Researcher: The target is a bacterial DUF433 domain-containing protein, possibly just one domain of it: MEDLLNRITLNPDICHGKPTIRNKRYTVDLILDLLTSGMTEQEILEDYPALEREDIFACLAYAARLTRTKTYIKTA

The starting binder is a nanobody of 116 residues: EVQLVESGGGLVQPGRSLTLSCAASGFTVIDYKVGWYRQAPGKQRELVAAIVRENTIEADSVKGRFTISRDNAKNSIYLQMNSLRPEDTALYYCAAKDFIRKTRYWGQGTQVTVSS

How does it sit on the target?

Modeller: It has no pose we can trust. Every structure and binding outcome here is computed, not measured. Numbering runs sequentially along each chain, without an antibody scheme, and all changes are to the binder.

Researcher: If we make N55Q in CDR2 and R104P in CDR3, do we lose affinity?

Modeller: No, predicted affinity is about the same. One change lengthens an amide side chain and the other trades a positive charge for rigid proline, but no reliable pose emerges. We keep the starting design.

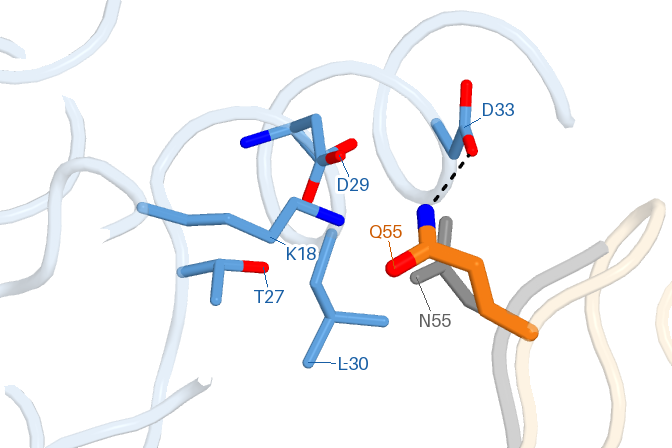
N55Q with target T27, D29, L30 and D33, showing the old side chain in gray, the new one in orange and target residues in blue. Dashes in these pictures mark polar contacts in a single prediction; the discussion ignores those that don't recur across predictions.

Researcher: Do R53H in CDR2 and F99D in CDR3 make the binder stick better?

Modeller: No, predicted binding is worse, so both are dropped. They make the binder more negative and remove a phenyl ring, but without a dependable pose, contacts cannot explain the loss.

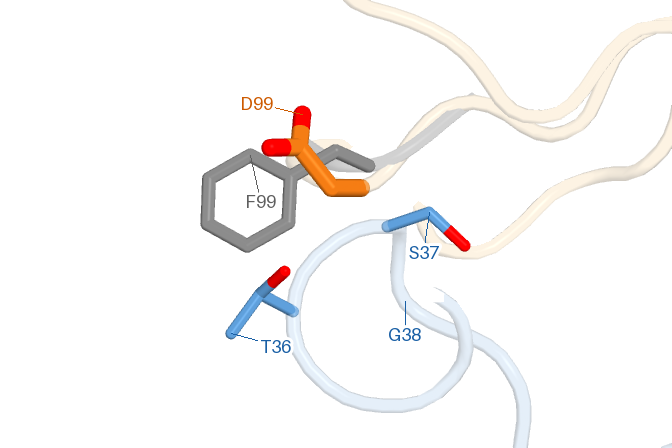
F99D with target T36, S37 and G38.

Researcher: Does R53H paired with N55S reduce affinity?

Modeller: Yes, it is predicted to. Both CDR2 side chains get shorter, and the pose remains uncertain. R53H is common to this step and the previous one, but is never tested alone. The starting design stays.

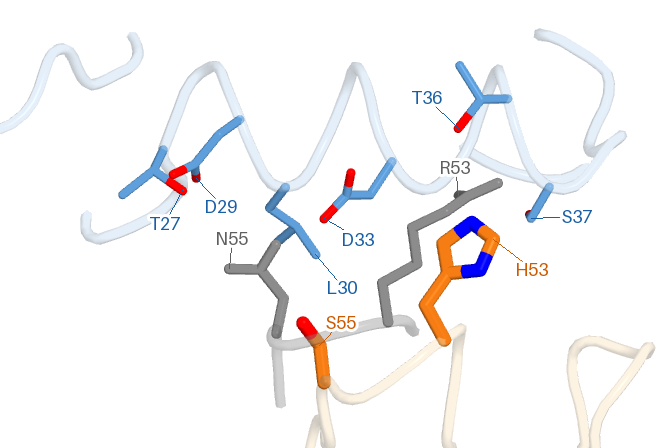
R53H and N55S with target D29, L30, D33 and T36.

Researcher: Say what N55R does to the interaction.

Modeller: Nothing notable; the modelled interaction holds. Adding a long, positive side chain here does not settle the binder's placement, and we leave it out.

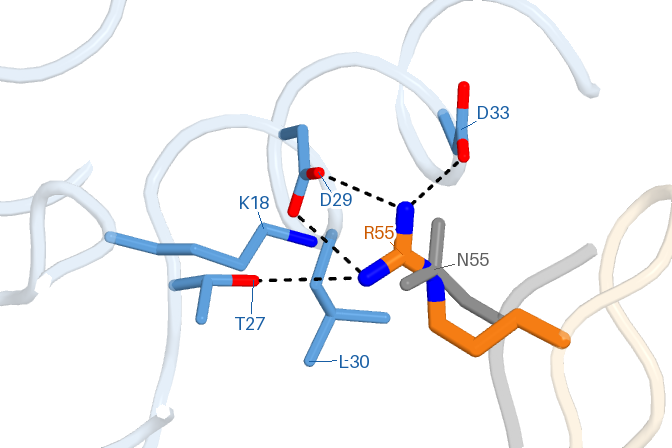
N55R with target K18, D29, L30 and D33.

Researcher: If K33H in CDR1 and R104H were made, would binding suffer?

Modeller: No, it is predicted to improve, making this the best design so far. A credible pose appears, with CDR2 against target L30 and D33, and CDR3 along target S37, G38, M39 and E43. Neither histidine touches the target consistently, so direct contacts do not explain the gain from replacing these long, positive side chains.

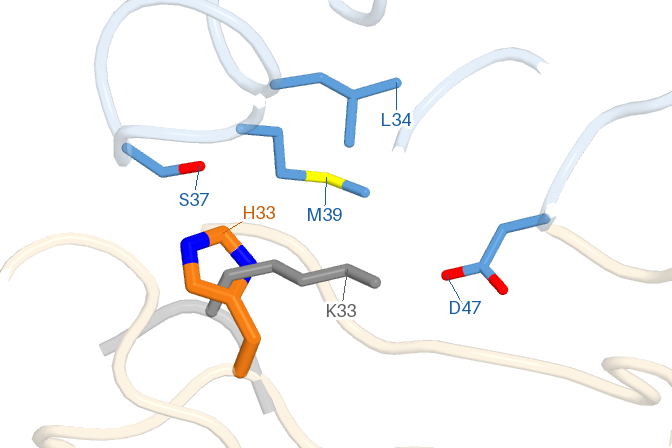
K33H with target L34, S37, M39 and D47.

Researcher: If we add N55F and F99R, do we lose affinity?

Modeller: Yes, predicted affinity falls, and the pose becomes uncertain. Binder N55 lay against target L30 and hydrogen-bonded to D33, a bond phenylalanine's side chain cannot make. Binder F99 rested on target G38, M39 and E43. Either change could be responsible, and neither is kept.

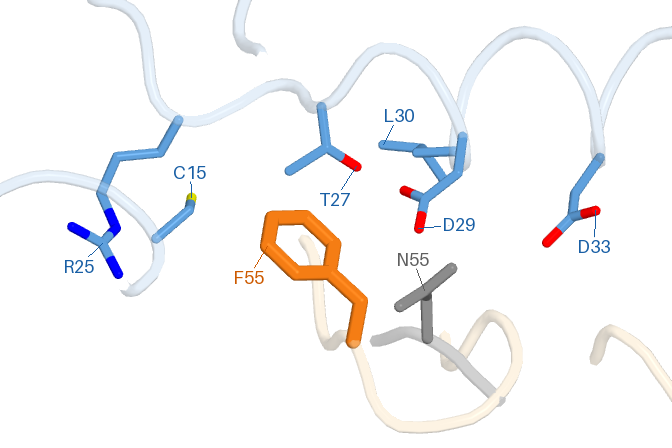
N55F with target D29, L30 and D33.

Researcher: Do A50V in CDR2 and I100T in CDR3 improve the binder's grip?

Modeller: No, modelled binding worsens, so we discard them. Binder A50 only grazed target Y48, while I100 leaned on target S37. Valine adds bulk and threonine takes away nonpolar surface, but the new pose is too doubtful to show which matters.

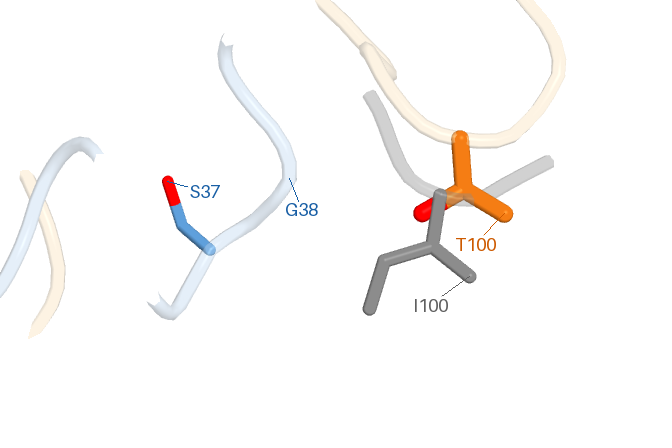
I100T with target S37 and G38.

Researcher: Do F99G and K102R, both in CDR3, reduce affinity?

Modeller: No, they raise predicted affinity, and both carry forward. The ring's packing disappears, but the backbones of binder G99 and I100 now hydrogen-bond to the backbone of target S37. Glycine probably lets the loop fit closer. Binder R102 preserves lysine's salt bridge to target E43 and adds a hydrogen bond to the target's G38 backbone. Binder K97 also gains packing against target M39 and a salt bridge to D47.

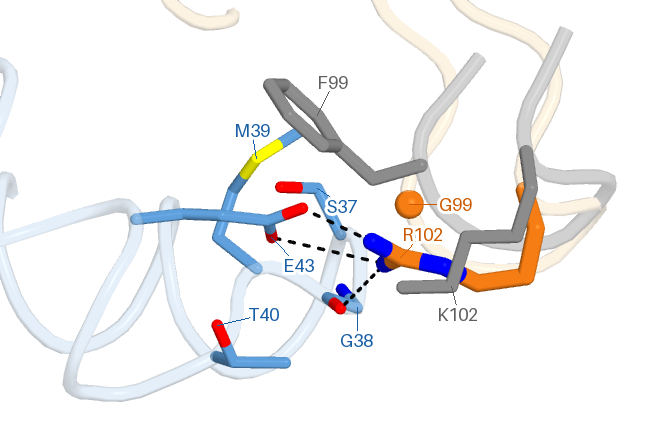
F99G and K102R with target S37, G38, M39 and E43.

Researcher: Say what I57R in CDR2 and G99S do to the interaction.

Modeller: They loosen it in the prediction and are dropped. Binder I57 lay against target Y26 and Y48. Arginine keeps Y26, hydrogen-bonding to it and to the target's R25 backbone, but gives up Y48. Binder S99 touches target S37, yet the backbone bonds from positions 99 and 100 both vanish. The new polar contacts apparently do not cover these losses.

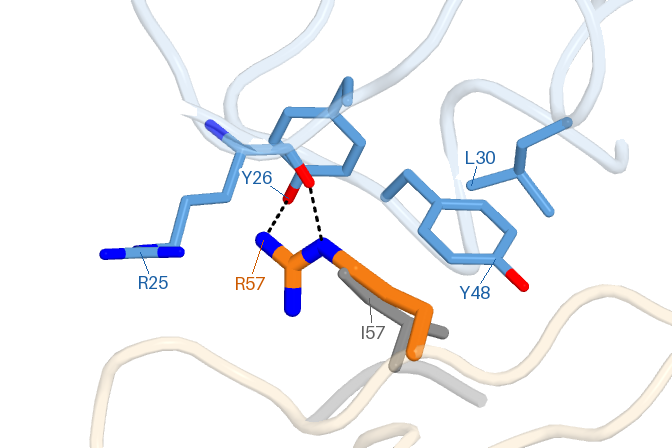
I57R with target R25, Y26 and Y48.

Researcher: If K97Y were made in CDR3, would binding suffer?

Modeller: Yes, it is expected to, so lysine stays. Tyrosine retains contact with target M39 and hydrogen-bonds to E43 and the G38 backbone. However, the salt bridge to target D47 goes, as do the loop's backbone bonds to S37. The bulky ring may push CDR3 out of its close fit.

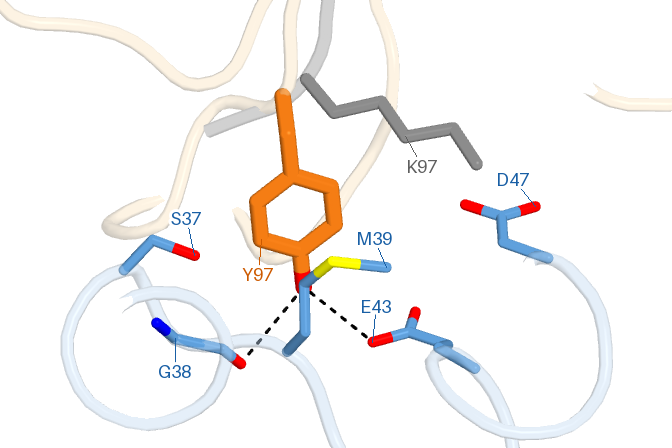
K97Y with target G38, M39, E43 and D47.

Researcher: If we make E58D in CDR2, do we lose affinity?

Modeller: No, we gain predicted affinity, and this becomes the best design so far. Glutamate had no lasting contact, whereas aspartate forms a salt bridge with target R25 and a hydrogen bond to it through the binder's backbone. The charge is unchanged, so the shorter side chain probably just places it better.

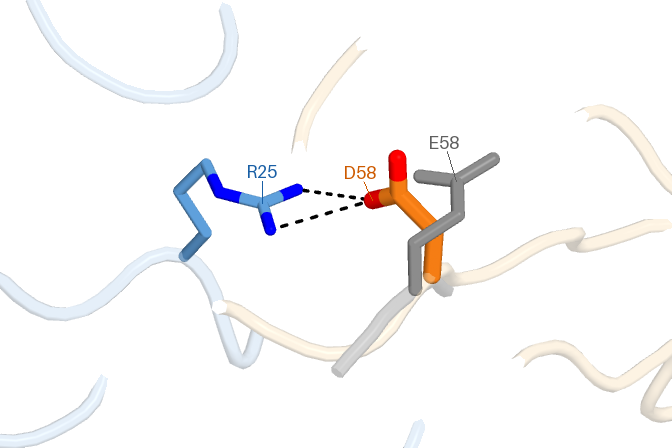
E58D with target R25.

Researcher: Do H33R and N55Y make the binder hold on better?

Modeller: No, computed binding is far worse, with no trustworthy pose, and neither is kept. Binder H33 only brushed target L34 and Y48, and a long, charged arginine may fit poorly there. Tyrosine replaces the asparagine that hydrogen-bonded to target D33. This step cannot separate the two effects.

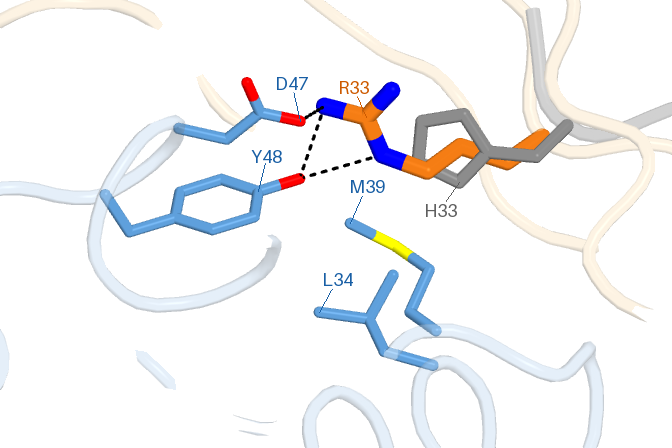
H33R with target L34, M39, D47 and Y48.

Researcher: Do V52I in CDR2 and K97R reduce affinity?

Modeller: Yes, predicted affinity drops, so both are set aside. Binder V52 nestled against target L30, D33 and L34; isoleucine loses L30. Binder R97 keeps target M39 and D47 and adds a salt bridge to E43, but binder I100 loses its packing and its backbone bond to target S37. Even conservative enlargements seem to disturb the fit.

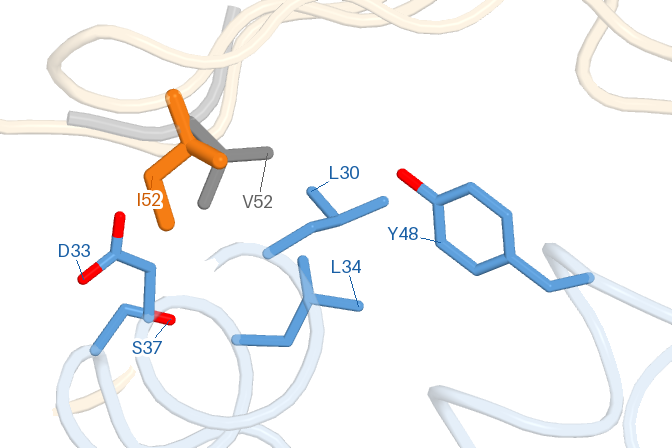
V52I with target L30, D33 and L34.

Researcher: What do R53Y and G99A do to the interaction?

Modeller: They loosen it greatly in the model, and we keep neither. Tyrosine still lies against target D33 but lacks arginine's hydrogen bond to target T36. Alanine touches target S37, while both backbone bonds to that residue disappear. That echoes serine and suggests even a methyl group is too much, though R53Y may share the blame.

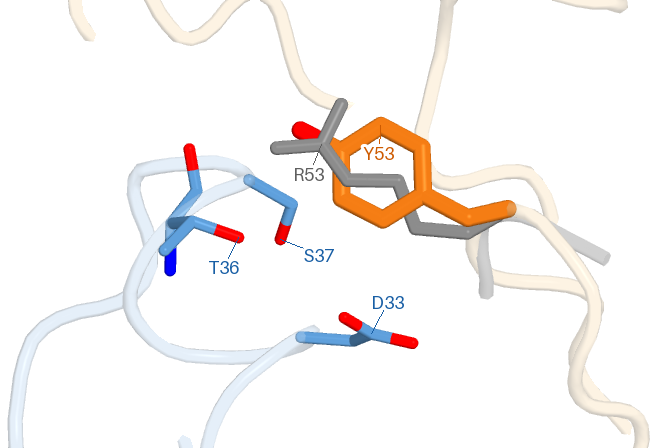
R53Y with target D33, T36 and S37.

Researcher: If H33N and I57F were made, would binding suffer?

Modeller: No, predicted binding improves, and both join the best design so far. Binder N33 hydrogen-bonds to target S37, where histidine made only glancing contacts nearby. Binder F57 keeps target Y26 and Y48 and also reaches L30, a patch that plausibly suits an aromatic ring. Elsewhere, binder N55 settles against target D29 and L30, and binder H104 against target M39. Neither change can be credited alone.

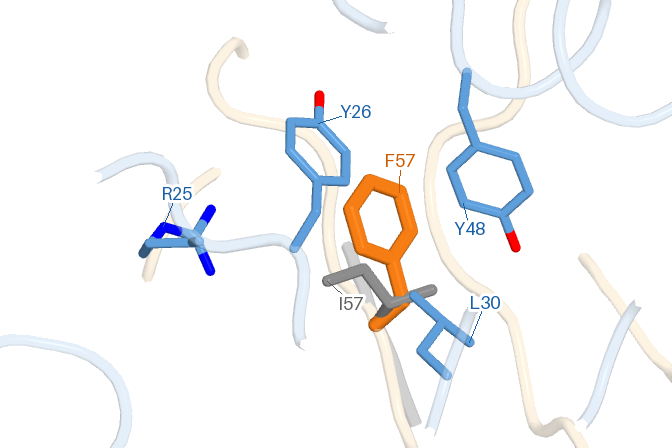
I57F with target Y26, L30 and Y48.

Researcher: If we make G99L, do we lose affinity?

Modeller: Yes, predicted affinity falls sharply, so glycine stays. Leucine contacts target G38 and M39, and binder R53 gains a salt bridge to target D33. But both backbone bonds to target S37 break, and binder K97 leaves M39. As a lone change, this is the clearest sign that the backbone fit matters more here than side-chain packing.

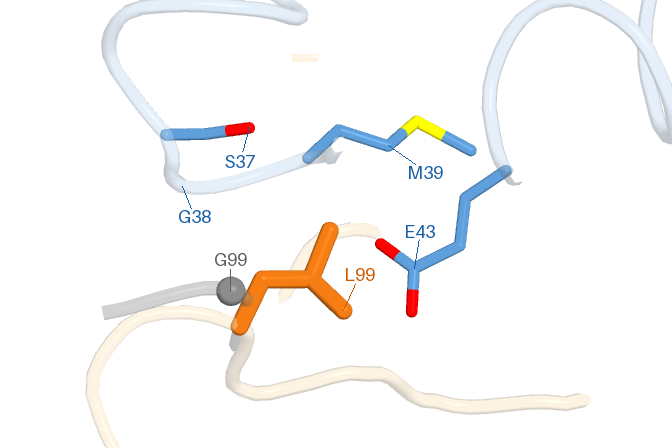
G99L with target S37, G38 and M39.

Researcher: Do N33F and I100S make the binder stick better?

Modeller: No, binding is predicted to be much worse, and both are rejected. Phenylalanine meets target L34 and M39 but gives up the hydrogen bond to S37. Serine only skims target S37 and G38, where isoleucine had packed, and binder positions 99 and 100 lose their backbone bonds. Either change may be undoing the hold on S37.

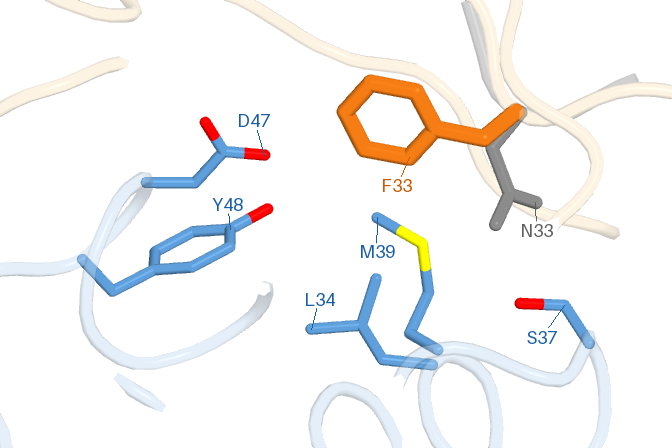
N33F with target L34, S37 and M39.

Researcher: Which design is best overall?

Modeller: The one carrying K33N, I57F, E58D, F99G, K102R and R104H relative to the start. It is predicted to bind far better, with a confidently modelled interface: EVQLVESGGGLVQPGRSLTLSCAASGFTVIDYNVGWYRQAPGKQRELVAAIVRENTFDADSVKGRFTISRDNAKNSIYLQMNSLRPEDTALYYCAAKDGIRRTHYWGQGTQVTVSS

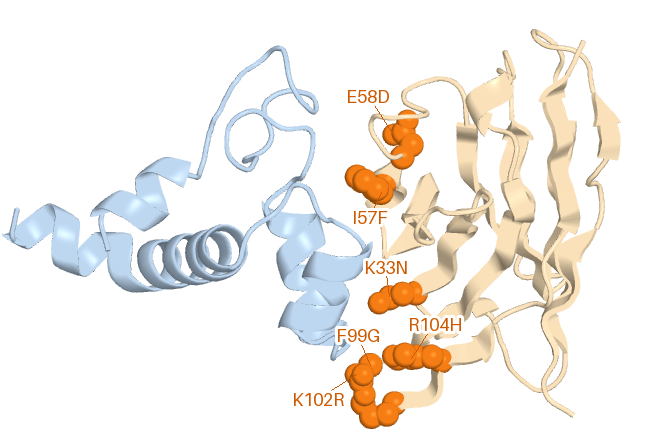
The whole final complex, with the target in pale blue, the binder in pale orange and side chains that differ from the start as orange spheres.

Researcher: What does this target want from a binder?

Modeller: The predictions favor a CDR3 whose backbone bonds to target S37, with glycine at binder position 99, isoleucine packing at 100, and a small polar N33 bonding from CDR1. They also favor well-placed complementary charges: binder K97 and R102 facing target D47 and E43, and a short acid at 58 facing target R25. Binder H104 adds contacts with target M39 and E43.

In CDR2, they favor an aromatic ring at 57 over target Y26, L30 and Y48, a compact valine at 52 against target L30 and L34, and an asparagine at 55 bonding to target D33. The framework contributes too, though no step tests it: binder Y37 bonds to target D47, binder L47 rests on target D47 and Y48, and binder D60 pairs with target R25.

The predictions disfavor replacing glycine at 99 or putting tyrosine at 97. Less certainly, since those changes come in pairs, they disfavor bulky residues at 33, aromatic rings at 55 and small polar residues at 100. Above all, they argue against gaining side-chain contacts at the cost of the backbone bonds to target S37.